Substitutions in a minibinder directed at chorismate pyruvate-lyase

Target, the probable chorismate pyruvate-lyase of Photobacterium profundum: MSKFKQLYKPLLDNAQWETPLSLAIEGTAFGHWLLEPNSLSRRLQRHCDEFTVSLIEQKKIDSTMLSADERELIGDVDCLLRKVVLMGDGQPWVFARTLIPLSTLTGQESDLEQLGEMPLGFRVFTDRSARRDALEVANTGTQAQPLWARRSRLWINNKPLLVAELFLAQAPVYSKEKQC

Starting binder, 68 residues: HLTPKQVNALVMLAILAARAKAAAEANGFDSFAEGERKFDRLADLVEKGESDPAKAVRRGKEVLAEYQ

Computed backbone of the complex, before any changes:
Amino acid sequence: MSKFKQLYKPLLDNAQWETPLSLAIEGTAFGHWLLEPNSLSRRLQRHCDEFTVSLIEQKKIDSTMLSADERELIGDVDCLLRKVVLMGDGQPWVFARTLIPLSTLTGQESDLEQLGEMPLGFRVFTDRSARRDALEVANTGTQAQPLWARRSRLWINNKPLLVAELFLAQAPVYSKEKQC
Amino acid sequence: HLTPKQVNALVMLAILAARAKAAAEANGFDSFAEGERKFDRLADLVEKGESDPAKAVRRGKEVLAEYQ
């Protein structure tokens, strides 16, 4: 496995996930971004002229590659692993790693495998029953130079998937609020 | 801990490597192994703080151009 792909694993796989309450971020500028209940992609889109998705990798992985926490959230199942970068005006804003159980890729939701460079949230939140739970956050950086991440479970047609998102340094979440 | 600039550079290198691999496949290269080694070397230098992150990204763009 190439070294540059392995570096993204430690950034998210070693994150110390905590509830939003334990970090007291509700009502803060960070909280508005990290606790977005709907499509993060739609929110990011409002802060740039050109919003794009760069697909890094998509492959099927065996359930033995899931962590204990991941198994607890989405089951002990084989998954589609999807890694993308959400880009605003050519700048990398969010690195996203998504685990989609193959059992979720059934029925009408089988189209999730062919998203390509379409934002996941654009597709998932067209379903009226779609919801987010188990949201946790982590600072993968330092207090002086934070690098915020979130992880949450999404439900589509009562089938789960797990998204971890790392907010990169140029993302709007780190800018002083001028206008939303 | 990696700095935010190092993380940004590593993400950019991953994007560039994915684009270079796709270009290599589209343009009939037999293998991307050499490109993969070049991107791995750049990522290693950034991770260890041995290269300026912006310089590493510029070099990654030059590597991508070899496959386009």

The site was largely hydrophobic, comprising the target's N-terminal helix (Phe4, Leu7, Tyr8, Leu11), neighbouring strands (Ser54, Ile56, Val85, Met87, Pro92) and loops (Leu147, Leu168). Binder helix 1 lay across this surface, while helix 2 met the target's N-terminal residues. All structures and binding outcomes here were predicted, and none was measured. Each mutant was made from, and compared with, the incumbent, meaning the best design so far. Substitutions always refer to the binder.

(1) Asn8→Ser shortened a helix 1 residue that had grazed target Pro92. The predicted likelihood of binding hardly changed. Ser8 hydrogen-bonded to the backbone of target Ala169, a gain perhaps offset by lost packing on target Ile56 and Ser2.

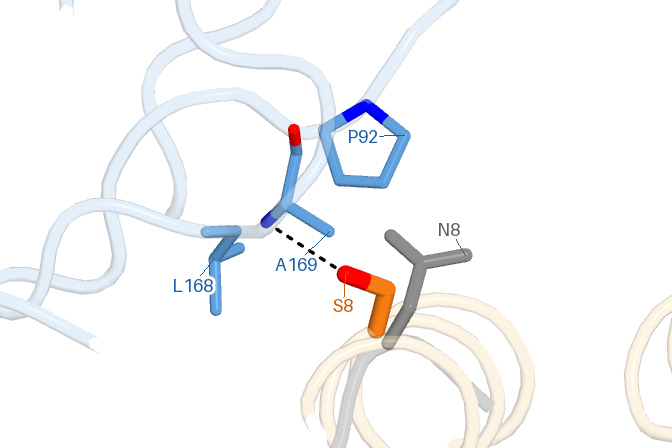
Asn8→Ser near target Pro92, Leu168 and Ala169, with the old side chain gray, the new one orange and target residues blue. These views use one predicted model apiece and draw its polar contacts as dashes; a bond that most other predictions lack is treated as absent in the text.

(2) Thr3→His, Pro4→Lys, Ala18→Glu and Asp44→Trp were combined. Pro4, early in helix 1, had rested on target Gln145 and Leu147; the others had made marginal contact at most. By the model, binding became far less likely. His3 hydrogen-bonded to target Gln145 and Glu18 paired with target Lys5, but binder Phe39 left target Phe4. The new polar bonds may not have repaid the altered packing.

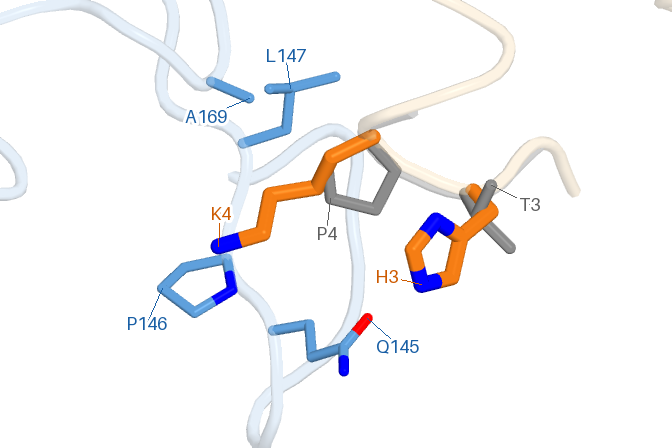
Pro4→Lys and Thr3→His beside target Gln145, Leu147 and Ala169.

(3) Pro4→Tyr and Ala18→Val accompanied Asp40→Tyr and Ala43→Ile in helix 2, where Asp40 had hydrogen-bonded to the backbone of target Lys3 and Phe4, and Ala43 had lain against that phenylalanine. The model rated this mutant much less likely to bind. It could not be placed reliably, so its contacts offered no explanation.

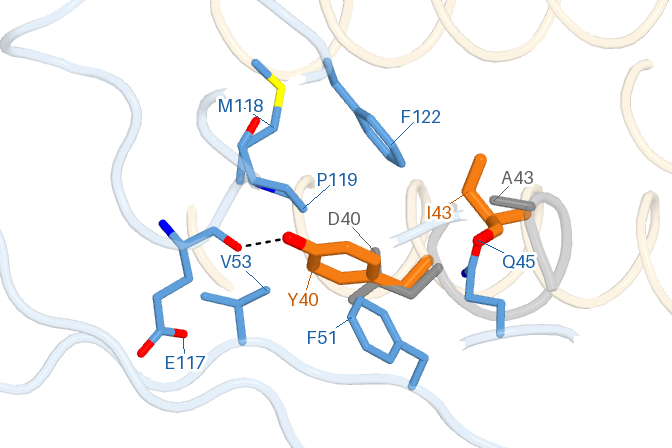
Asp40→Tyr and Ala43→Ile, with the old binder overlaid on the new pose, near target Phe51, Glu117 and Phe122.

(4) Asp40→Asn removed the charge facing the target's N-terminal backbone, while Glu25→Lys, Asp30→Pro and Ala65→Lys altered positions outside the interface. Binding was predicted to be about as likely as before. Asn40 stayed against target Lys3 and Phe4 without the backbone hydrogen bonds, suggesting that these were dispensable here.

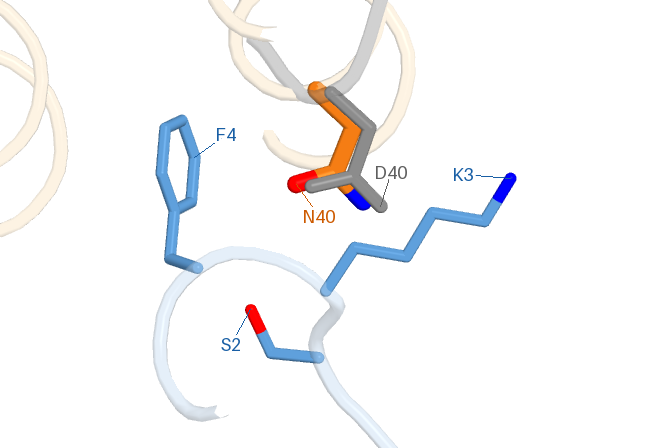
Asp40→Asn with target Ser2, Lys3 and Phe4.

(5) Asn8→Tyr and Ala18→Ile enlarged two lightly engaged residues, Asp40→Gln replaced the backbone-bonding aspartate, and Glu47→Val changed a helix 2 contact with target Leu7. The mutant was less likely to bind, by the model. Tyr8 reached target Pro92 and Gln170, and Ile18 met target Ile56. However, helix 2 gave up packing on target Ser2, Phe4 and Leu7, which may have outweighed those gains.

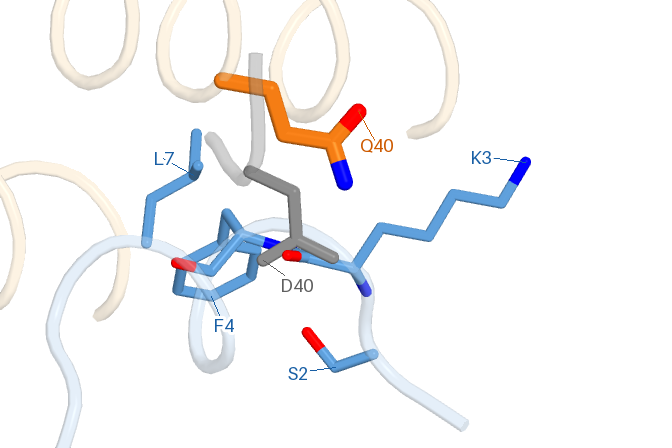
Asp40→Gln with target Ser2, Lys3, Phe4 and Leu7.

(6) Ala14→Glu and Ala43→Ile came with the loop substitutions His1→Met and Ser31→Asp. Ala14, in helix 1, had touched target Tyr8 and Ile56, and Ala43 target Phe4. The computed likelihood of binding fell sharply. The binder shifted, with Ile43 now on target Ser2 and Val7 parted from target Leu11 and Leu147. One of the enlarged side chains may have crowded the original pose.

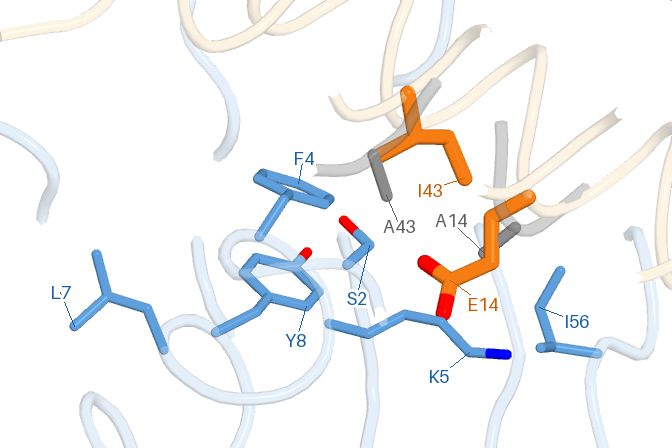
Ala14→Glu and Ala43→Ile among target Ser2, Phe4, Tyr8 and Ile56.

(7) Leu2→Ile, Pro4→His, Val7→Leu and Leu10→Phe reshaped the stretch that had covered target Leu7, Leu11, Gln145 and Leu147. By the model, this mutant was probably less likely to bind. Positions 7 and 10 kept their partners, but His4 moved to target Ala169, so losing the proline's packing was a possible cause.

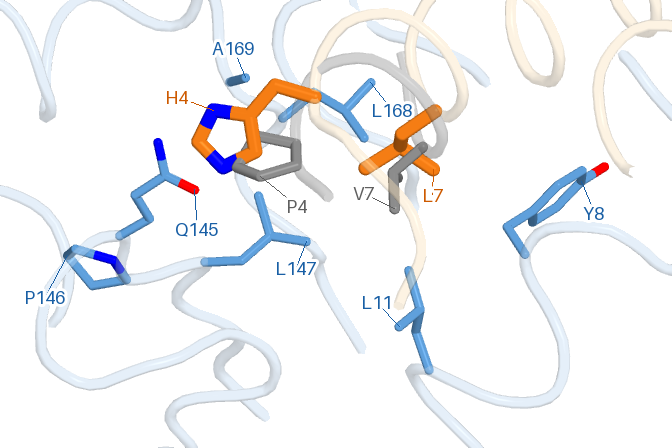
Val7→Leu and Pro4→His near target Leu11, Leu147, Leu168 and Ala169.

(8) Ala14→Glu was made alone, at the position adjoining target Tyr8 and Ile56. The model found binding more likely, and this mutant became the incumbent. Glu14 hydrogen-bonded to target Tyr8 and formed a salt bridge with target Lys9, so a carboxylate apparently suited this polar edge of the site. The loss in mutant 6 therefore probably involved its other substitutions.

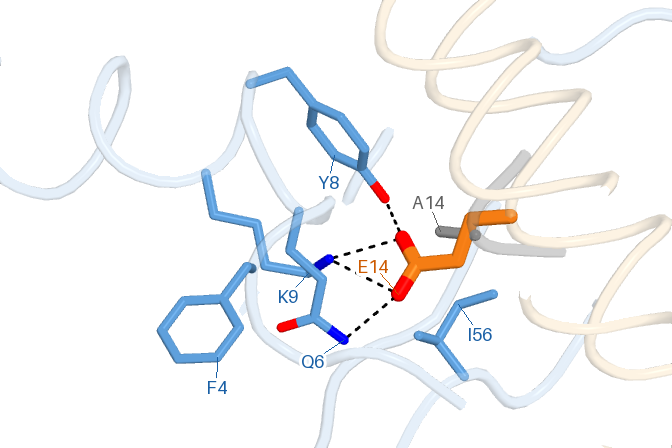
Ala14→Glu with target Tyr8, Lys9 and Ile56.

(9) Leu2→Ile, Met12→Gln, Glu36→Ile and Asp40→Gln were introduced together. Leu2 had touched target Leu7, Met12 target Met87 and Pro92, and both acids target Ser2. Predicted binding became less likely. Gln12 lost target Met87, Gln40 turned to the backbone of target Lys5, and the Glu14 salt bridge disappeared. Reduced hydrophobic cover of the strands may have contributed.

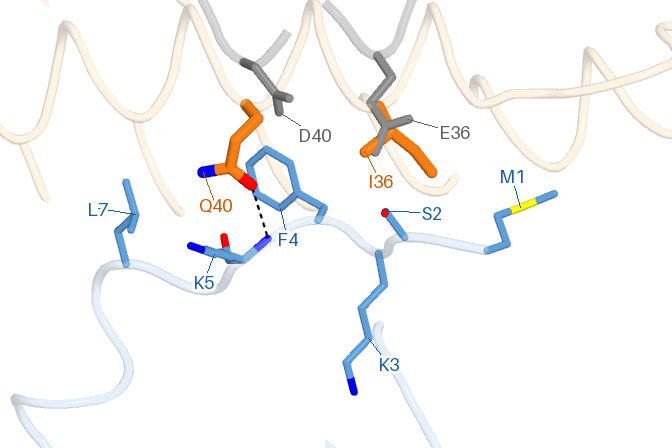
Glu36→Ile and Asp40→Gln beside target Met1, Ser2, Lys3 and Lys5.

(10) Glu14→Met and Ile15→Gln were joined by Asn8→Met and Glu36→Phe. Glu14 had bonded to target Tyr8 and Lys9, and Ile15 had covered target Ser54, Val85 and Met87. This mutant was far less likely to bind, by the model. No dependable pose emerged, although removing the carboxylate and placing an amide over a nonpolar patch were both plausible costs.

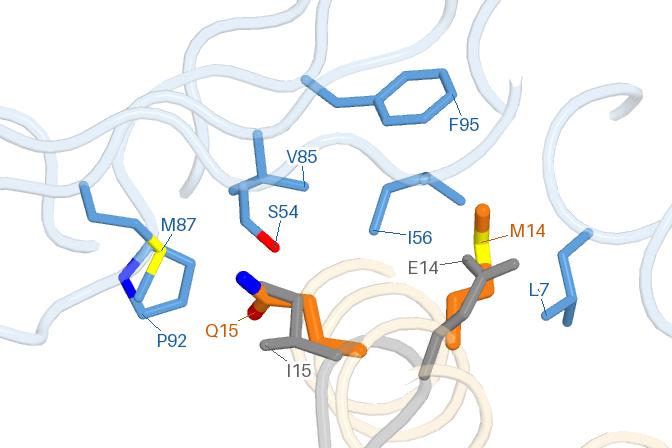
Glu14→Met and Ile15→Gln with target Ser54, Ile56, Val85 and Met87.

(11) Val11→Tyr, Met12→Leu, Lys21→Asn and Glu36→Phe were combined. Val11 had sat centrally among target Tyr8, Val85, Pro92 and Leu168, whereas Lys21 had lacked a steady partner. The prediction was essentially unchanged. Tyr11 reached target Leu7 and Phe95, but binder Pro4 lost target Gln145 and Leu147, suggesting that packing had merely been redistributed.

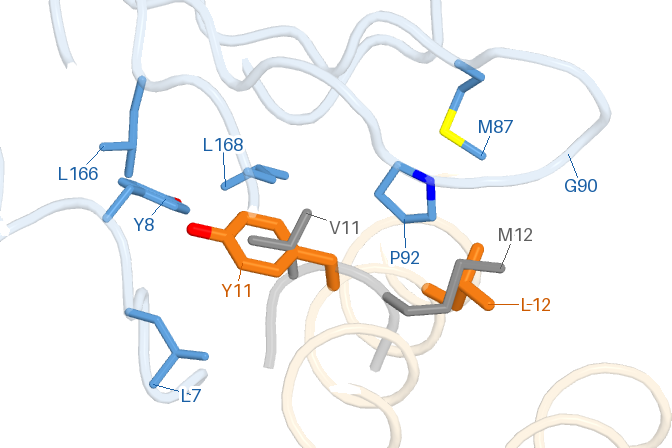
Val11→Tyr and Met12→Leu among target Tyr8, Met87, Pro92 and Leu168.

(12) Asn8→Ser, Ala18→Thr and Ala22→Arg changed helix 1 residues with little or no target contact, and Glu47→Ala trimmed a neighbour of target Leu7. The modelled likelihood of binding rose, and all four were carried forward. Arg22 formed a salt bridge with target Glu117 and hydrogen-bonded to the backbone of target Leu55, while binder Arg19 gained a bond to target Ser54. Ser8 again engaged the backbone of target Ala169. Because Ser8 alone had been neutral, the arginine contacts seemed the likelier explanation, though they were not tested separately.

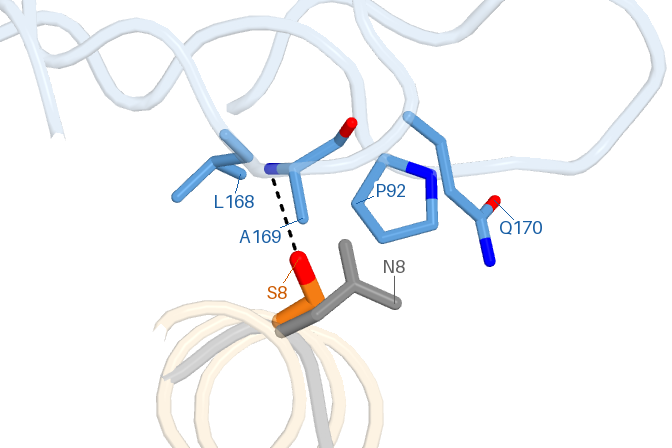
Asn8→Ser beside target Pro92, Ala169 and Gln170.

(13) Leu10→Gln, Met12→Tyr, Thr18→Ser and Arg19→Glu all lay in helix 1. The old residues had, respectively, covered target Leu7 and Tyr8, touched target Met87 and Pro92, skimmed target Leu55 and Ile56, and bonded to target Ser54. The model judged binding less likely. Tyr12 bonded to the backbone of target Gly90, but Gln10 made only glancing contact, and Ser18 and Glu19 disengaged. These losses probably exceeded the gain.

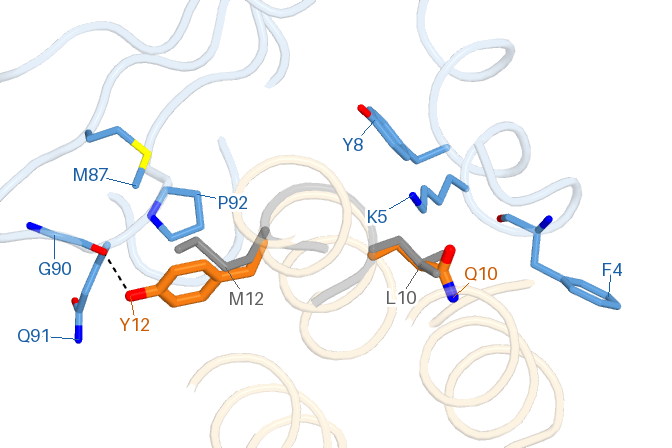
Met12→Tyr and Leu10→Gln near target Tyr8, Met87, Gly90 and Pro92.

(14) Ile15→Val shortened a residue on the target's strands, Ala17→Tyr enlarged one against target Phe4, and Lys5→Glu and Lys61→Tyr replaced unengaged lysines. Slightly more likely to bind by the model, this mutant became the incumbent. Val15 kept target Ser54 and Val85 but released Ile56 and Met87. Tyr17 spanned target Ser2 and Phe4, and its broader surface may have supplied the small advantage.

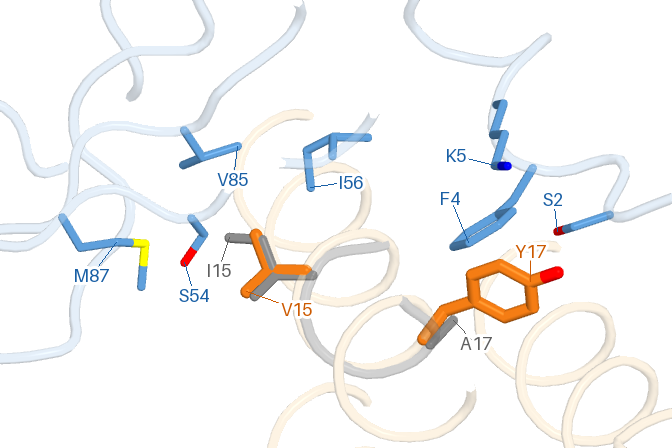
Ile15→Val and Ala17→Tyr with target Ser2, Phe4, Ser54 and Val85.

(15) Thr3→Lys, Ser8→Tyr, Val11→Ile and Thr18→Met enlarged residues that had adjoined target Gln145, Ala169, Val85 and Ile56, respectively. Binding remained about equally likely in the model, and the incumbent was retained. Tyr8 exchanged the backbone hydrogen bond for packing on target Pro92 and Gln170, and Ile11 added target Phe95, apparently an even trade.

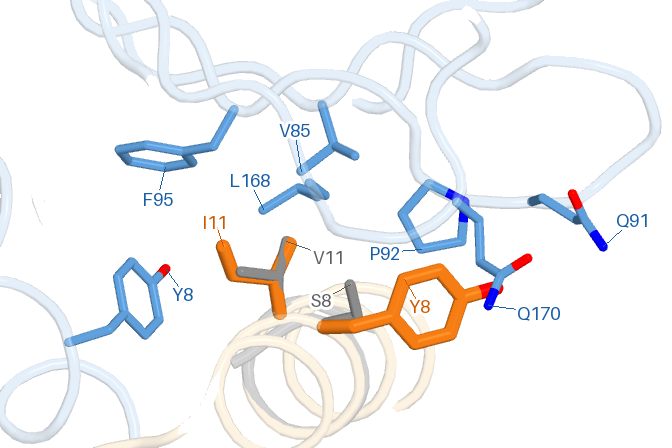
Val11→Ile and Ser8→Tyr among target Val85, Pro92, Phe95 and Gln170.

The best design overall was mutant 14, predicted to be far more likely to bind than the start, with a confidently modelled interface. It carried Lys5→Glu, Asn8→Ser, Ala14→Glu, Ile15→Val, Ala17→Tyr, Ala18→Thr, Ala22→Arg, Glu47→Ala and Lys61→Tyr.

Final binder: HLTPEQVSALVMLEVLYTRAKRAAEANGFDSFAEGERKFDRLADLVAKGESDPAKAVRRGYEVLAEYQ

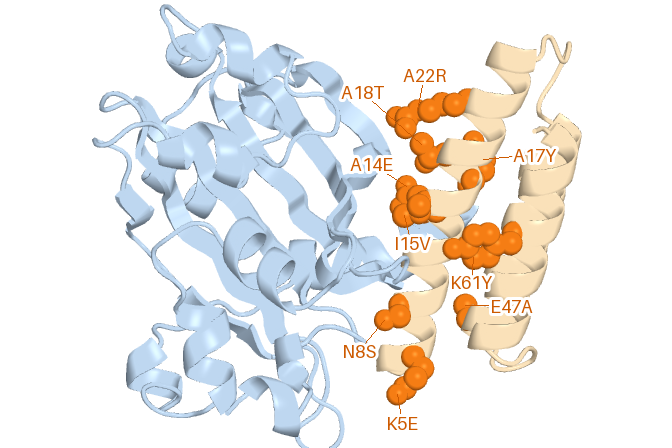
The final complex, with the target pale blue, the binder pale orange and side chains that differ from the start as orange spheres.

For this target, the predictions favored a hydrophobic helix face with polar partners along its edges. Binder Pro4, Val7, Leu10, Val11, Met12 and Val15 covered the target's leucines and strand surface, while Leu13, Tyr17 and Ala43 surrounded target Phe4. Glu14, bonded to target Tyr8, was the only improvement shown in isolation. The favored design also directed Arg19 and Arg22 toward target Ser54, Leu55 and Glu117, and Glu36 and Asp40 toward the target's N-terminus. Binder positions 8 and 11 tolerated larger side chains, and position 40 accepted asparagine. The predictions disfavored mutants that replaced Pro4, put isoleucine at 43, placed glutamine at 10, 12, 15 or 40, or reversed the charge at 19, although each of these changes was seen only alongside others.